Engineer: The target is bacterial molybdenum cofactor biosynthesis protein E, and the site is a strand with its neighbouring loops and helices.

The target sequence is: MYIEITGRPISLEDVLEKLDMRGLGGLVTFAGVARPTDAQGRPLSHLEYEAYTEMAYAEIEKLCREIEHRWGVTQIAVLHRVGRVEIGQPSVIIAVASTHRAEAFAACRYAIDTLKERVPIWKKEVPLLSKAPTLGV

The starting design, a 69-residue minibinder, is: MKKIRFFDKDGNEMDDPSNDIEKAIERGAKTIRVYFEDGSTMEINVGKMSEEALEAVVKPLKKLQKELQ

In silico complex, binder last:
């Protein structure tokens, strides 16, 4: 397993480099990408992620051990950003490699769903501040 | 901090007249959303956090709430 919580930009290429695919036939990835609007449609400037880093690391490690127990999957990479994340940049990338695709899909889905519910990493949505438009009239 | 709101597992806002974070969690809050004076918002998913993780997150939120008073 590979776990990283970092202030630096993350990419799918960086995540895939952490996996050993030898003898494995399934690869599933998830990327959580910063969207330009919040749930109410308000435009956002960026996201800011915060974490209790040591506790977050320990919780992600526990999550990866659960996945190994349930599906026999050991080739797992979880990279999460902290700090400022620009619109369009990934804030989290998870990659899972397994012998067959069914385990990879199940494990990757469980990983992201459980991470969002259990791990002490949270986001701040910063609005795009705009001046009141002038009509030019 | 300007306002704090609580949401259940279905994303529906919970009725919380006291703004008591611990009581809202006991009543089934899964998401806490904090609204700041600059218009930014913070979203914290607490639904399956360990007791230790939850305590670590709730403590600074309670401090921010006191600063509103």
């Amino acid at each position: 397993m590979y776990i990283e919580i970092t202030g630096r930009p993350i990419s799918l290429e960086d995540v895939l480099e952490k996996l050993d695919m030898r003898g494995l036939g399934g690869l599933v990835t998830f990327a959580g990408v910063a969207r330009p609007t919040d749930a109410q449609g308000r435009p956002l400037s960026h996201l800011e992620y915060e974490a209790y880093t040591e506790m977050a690391y320990a919780e992600i490690e526990k999550l990866c051990r659960e996945i190994e127990h349930r599906w026999g999957v050991t080739q797992i990479a979880v990279l999460h950003r902290v700090g400022r994340v620009e619109i369009g940049q990934p804030s989290v990338i998870i990659a899972v490699a397994s012998t067959h695709r069914a385990e990879a899909f199940a494990a990757c889905r469980y990983a992201i769903d459980t991470l969002k519910e259990r791990v002490p990493i949270w986001k701040k949505e910063v609005p795009l501040l705009s001046k009141a438009p002038t009509l030019g009239v | 901090m300007k306002k704090i709101r609580f949401f259940d597992k279905d994303g529906n806002e919970m009725d919380d007249p006291s703004n008591d974070i611990e009581k809202a969690i006991e009543r089934g809050a899964k998401t806490i959303r904090v609204y700041f004076e600059d218009g930014s918002t913070m979203e914290i998913n607490v639904g399956k956090m360990s007791e230790e993780a939850l305590e670590a997150v709730v403590k600074p939120l309670k401090k921010l709430q006191k600063e509103l008073q």

Analyst: The binder's third strand pairs with the target backbone at K123 and E125. The loop after it lies against target E117, R118 and P120, and the binder's second helix reaches target Y52, M55, P120 and W122. However plausible, all structures and binding effects here are computed, not measured.

Engineer: The starting design is our reference until a mutant improves on it. Binder A53, in the second helix, rests against target P120. Does A53->F weaken binding?

Analyst: Yes, predicted binding is far weaker. The mutant has no reliable placement on the target, so its contacts can't be read. A phenyl ring may be too bulky for the space the methyl group occupies.

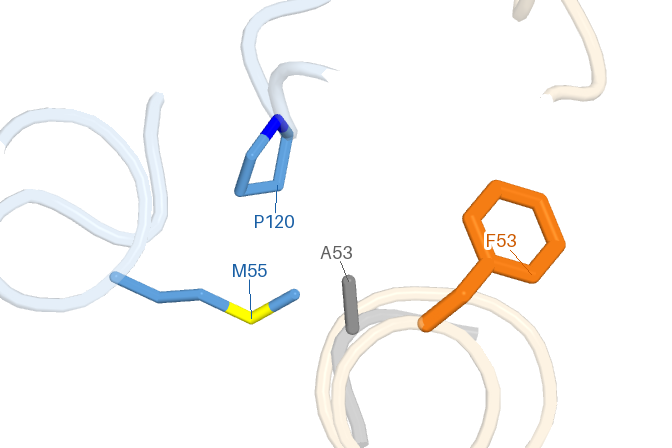
A53->F beside target M55 and P120, with the old side chain in gray, the new one in orange and target residues in blue. The close-ups each come from a single predicted structure, whose polar contacts are dashed; the discussion ignores those that don't recur across predictions.

Engineer: Binder R33, in the second strand, forms a salt bridge with target E125. Should I prioritize R33->D?

Analyst: No, deprioritize it; predicted binding falls. D33 has no lasting contact with the target. Binder M42 gains contact with target K124, but binder K48 loses its backbone hydrogen bond to target E117. An acid near target E125 is probably unfavorable.

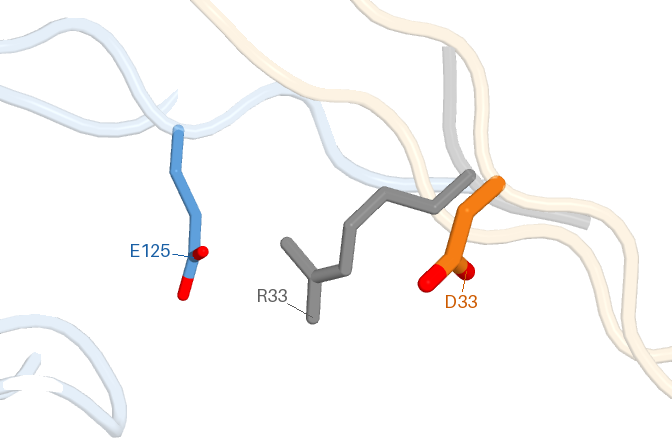
R33->D, shown with target E125.

Engineer: Binder T41, in the third strand, pairs backbone to backbone with target E125 and makes a further hydrogen bond to it. I claim T41->H and the reference bind about equally. True or false?

Analyst: False; the mutant is predicted to bind worse. H41 keeps those bonds and leans on target E125, but binder R33 loses its salt bridge and binder G39 its backbone hydrogen bond to target R42. The ring may disturb its neighbours.

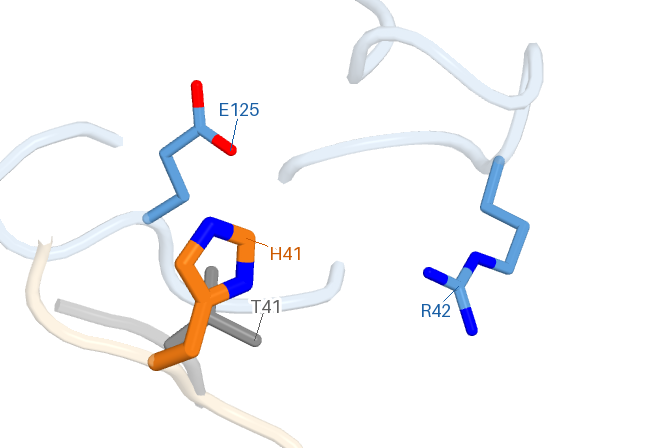
T41->H, shown with target R42 and E125.

Engineer: What happens to binding with R33->K, which swaps the arginine bridging to target E125 for another positive residue?

Analyst: It is expected to stay level, although K33 holds no steady contact with the target. The salt bridge therefore looks dispensable, which suggests that aspartate's cost comes from its negative charge more than from the missing bridge.

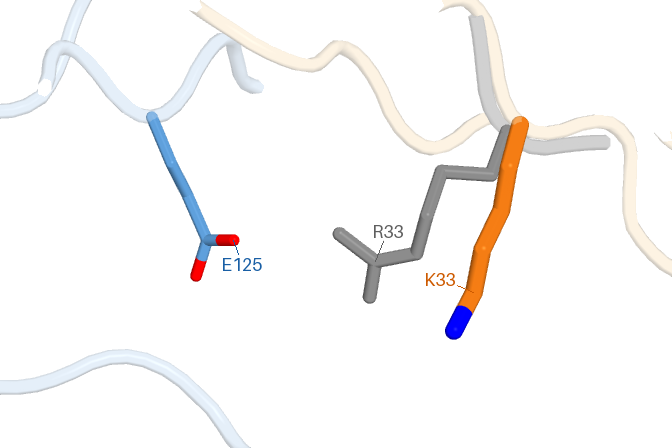
R33->K, shown with target E125.

Engineer: Binder N45, in the third strand, hydrogen-bonds to the backbone of target K116. I wonder whether N45->P makes a weaker binder.

Analyst: Yes, a weaker one in the predictions. P45 touches target K116, but the hydrogen bond is gone. Proline has no donor to offer and also tends to fit strands poorly; either could contribute.

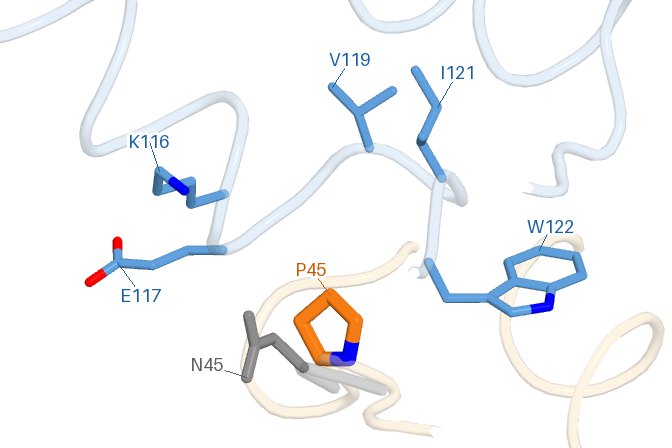
N45->P among target K116, E117, V119, I121 and W122.

Engineer: Back at binder A53, against target P120, should A53->L be a priority?

Analyst: No; computed binding drops. L53 keeps target P120 and reaches M55 and E59, while binder M42 picks up target K124. However, the binder loses the R33 salt bridge, T41's additional hydrogen bond to target E125 and K48's backbone bond to target E117. The larger side chain seems to nudge the binder out of position.

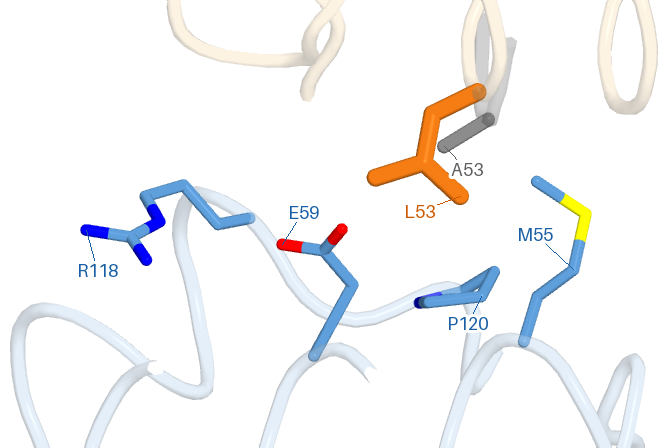
A53->L with target M55, E59, R118 and P120.

Engineer: N45->Q lengthens the side chain that bonds to the backbone of target K116. Claim: it binds about as well as the reference.

Analyst: False; modelled binding is worse. Q45 lies against target K116 without the hydrogen bond. Since proline loses it too, that bond probably matters, and asparagine appears to have the reach it requires.

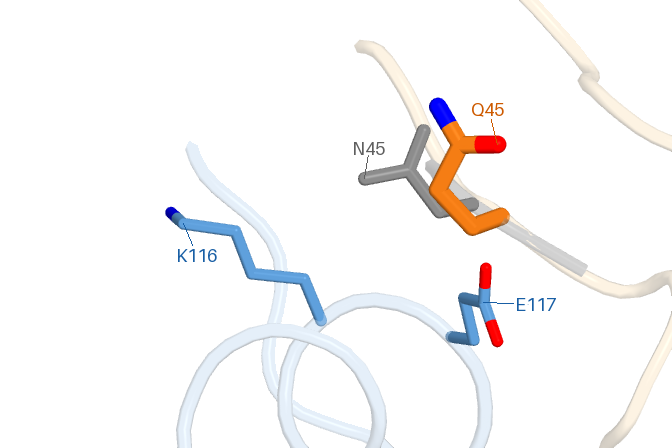
N45->Q beside target K116 and E117.

Engineer: What happens with T41->I, replacing the threonine that has both backbone pairing and an additional hydrogen bond with target E125?

Analyst: Predicted binding improves, and this mutant becomes the reference. I41 keeps only the backbone pairing, so the contacts don't explain the gain. Isoleucine is beta-branched like threonine and suits strands well, so it may steady the paired strand.

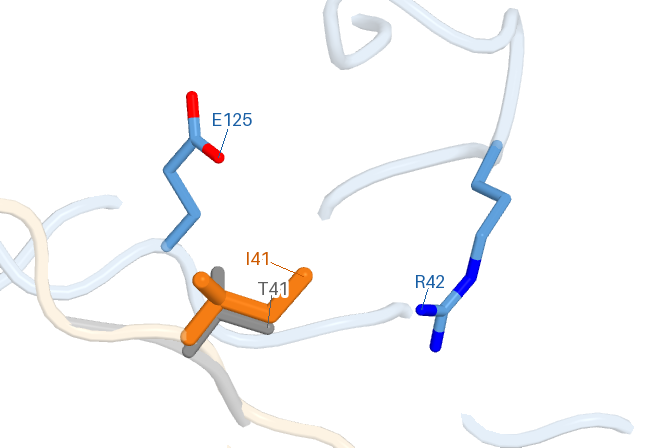
T41->I, shown with target R42 and E125.

Engineer: With I41 in place, binder A53 touches target M55 and P120. Does A53->F weaken this reference?

Analyst: Yes, by a large predicted margin. F53 contacts target M55, P120 and W122, but binder M49 leaves target P120, binder G39 loses its bond to target R42, and binder E43 comes close to the like-charged target E125. Fitting the ring in apparently distorts the rest of the interface.

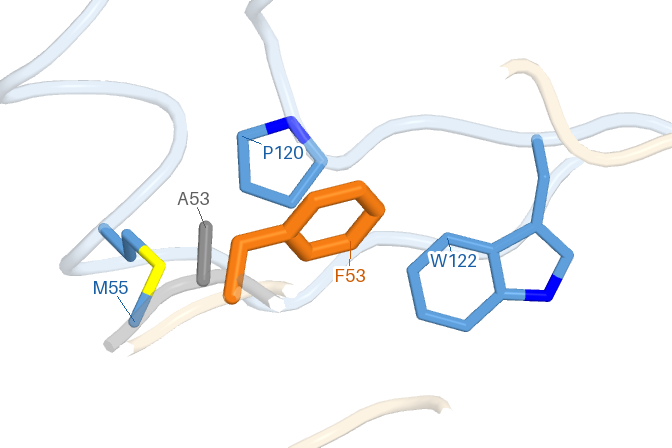
A53->F with target M55, P120 and W122.

Engineer: Binder I41 meets target E125 only through the backbone. Should I prioritize I41->D?

Analyst: No; predicted binding falls sharply. D41 keeps the pairing and forms a salt bridge with target R42, but sits close to the target's acidic D38 and E125. Repulsion likely outweighs the bridge, and aspartate is a poor strand former besides.

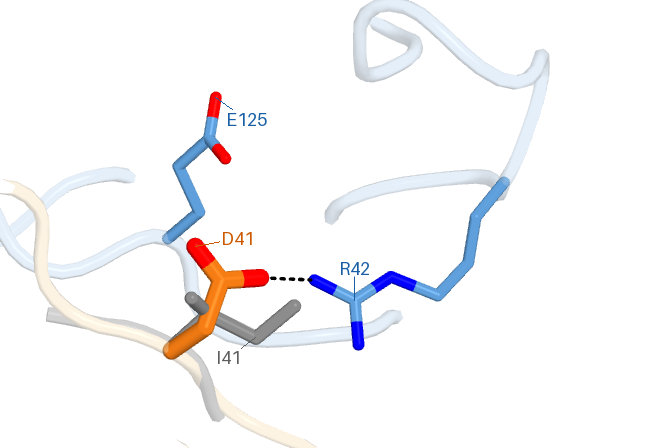
I41->D, shown with target R42 and E125.

Engineer: Binder M49, in the loop, lies against target R118 and P120. True or false: M49->E binds about as well as the reference?

Analyst: False; it is predicted to bind far worse. No dependable bound arrangement emerges. Plausibly, a charged group is costly to bury against target P120, where methionine offers a nonpolar surface.

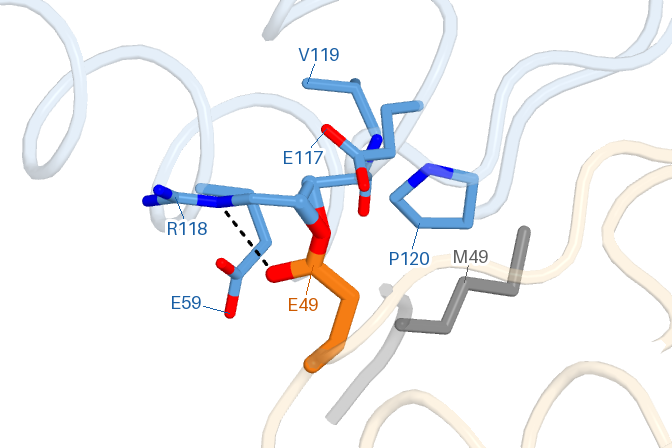
M49->E among target E59, E117, R118, V119 and P120.

Engineer: Binder P60, in the second helix, has no persistent contact with the target. What does P60->M do to binding?

Analyst: Computed binding improves greatly, so the reference now carries T41->I + P60->M. M60 settles against target W122, although binder V57 loses its contact there and binder S40 leaves target V126. Methionine's flexible, nonpolar chain probably covers the tryptophan ring well, and removing proline may also regularize the helix.

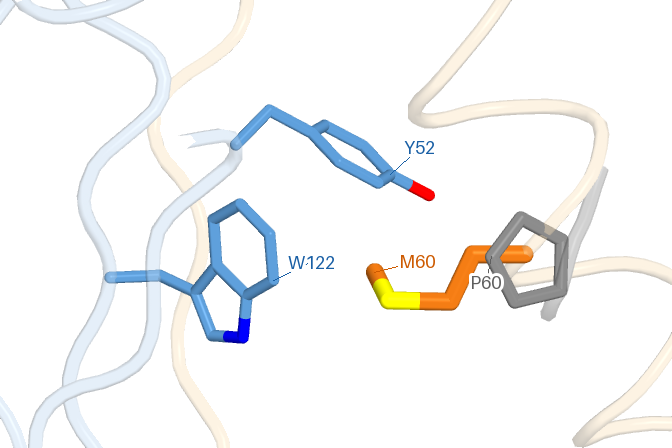
P60->M beside target Y52 and W122.

Engineer: Binder E43, in the third strand, pairs with the backbone of target K123. Can you tell me whether E43->L weakens binding?

Analyst: Not weaker, just equivalent in the predictions, so the reference stays. L43 keeps the pairing and adds contact with target E125. The backbone seems to do the main work at this position.

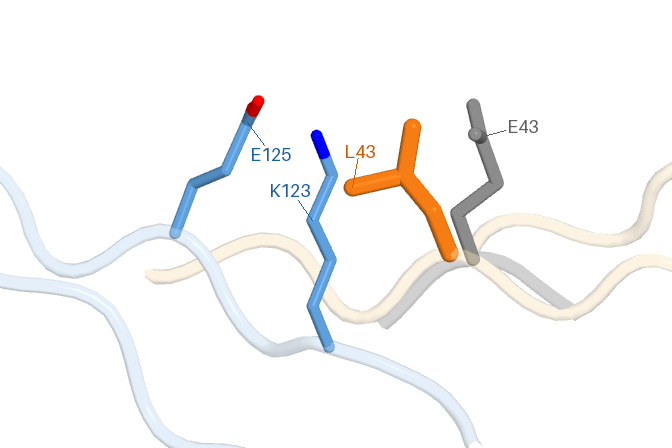
E43->L beside target K123 and E125.

Engineer: In this reference, binder A53 rests on target P120. Is A53->V worth prioritizing?

Analyst: Not particularly; expected binding is about unchanged, and alanine stays. V53 touches target E59 and P120, while binder M49 shifts from target P120 to R118. Valine may be compact enough to fit, though leucine and phenylalanine are compared with earlier references, so size isn't the only difference.

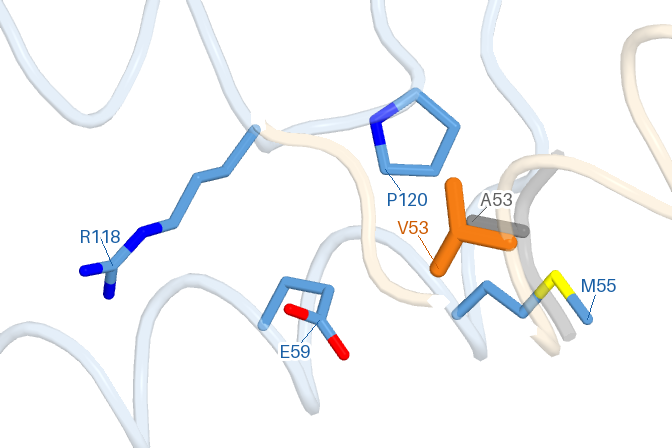
A53->V with target M55, E59, R118 and P120.

Engineer: Binder M60 sits against target W122. Claim: M60->V and the reference bind about equally.

Analyst: False; the mutant's modelled binding is worse. V60 touches target Y52 and W122, and binder M42 and M49 gain target K124 and R118 respectively, but binder V57 loses target Y52. Shorter, branched valine may cover the tryptophan less well, and it suits helices less than methionine does.

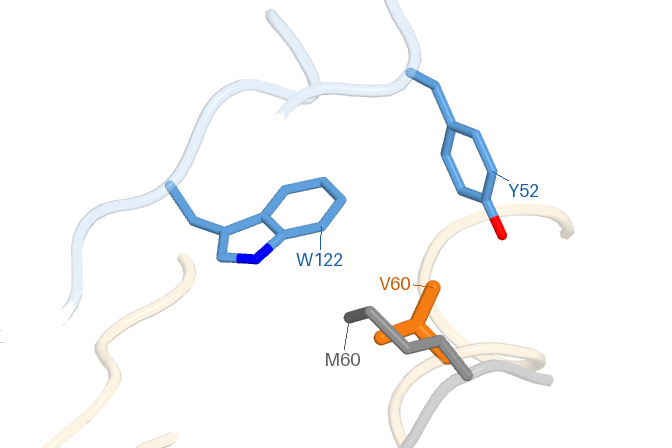
M60->V beside target Y52 and W122.

Engineer: Binder E26, in the first helix, makes no steady contact with the target. What happens with E26->A?

Analyst: Binding is predicted to stay level, and the edit isn't kept. A26 makes no steady contact either, as fits a position away from the interface.

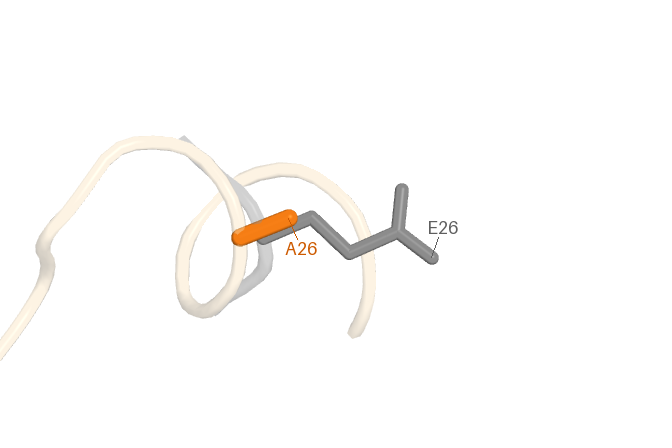
E26->A, with no target residue near enough to be drawn.

Engineer: Which design is best overall?

Analyst: The one carrying T41->I + P60->M. Its predicted binding is far better than the starting design's, and its interface is modelled with confidence.

Its sequence is: MKKIRFFDKDGNEMDDPSNDIEKAIERGAKTIRVYFEDGSIMEINVGKMSEEALEAVVKMLKKLQKELQ

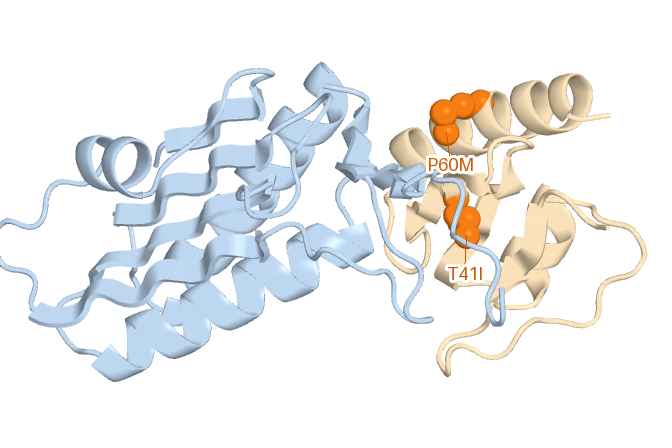
The whole final complex, with the target in pale blue, the binder in pale orange and the side chains changed by T41->I + P60->M as orange spheres.

Engineer: So what does this target want from a binder?

Analyst: The predictions favor a strand that pairs with target E125 and K123 through binder positions 41 and 43. Isoleucine does best of the residues tried at 41, while 43 accepts glutamate or leucine. Binder 45 favors asparagine, which bonds to the backbone of target K116. Binder K48 holds target E117 by a backbone bond and a salt bridge, though no edit tests it directly.

Beside the strand, they favor nonpolar cover: methionine at binder 60 on target W122, methionine at 49 near target P120, and a small residue at 53, either alanine or valine. Binder 33 can be arginine or lysine, and 26 seems to matter little.

They argue against acids at binder 33, 41 and 49, histidine at 41, proline or glutamine at 45, leucine or phenylalanine at 53, and proline or valine at 60. Extra contacts alone are a poor guide, since several mutants gain them while losing hydrogen bonds elsewhere, and their predicted binding falls.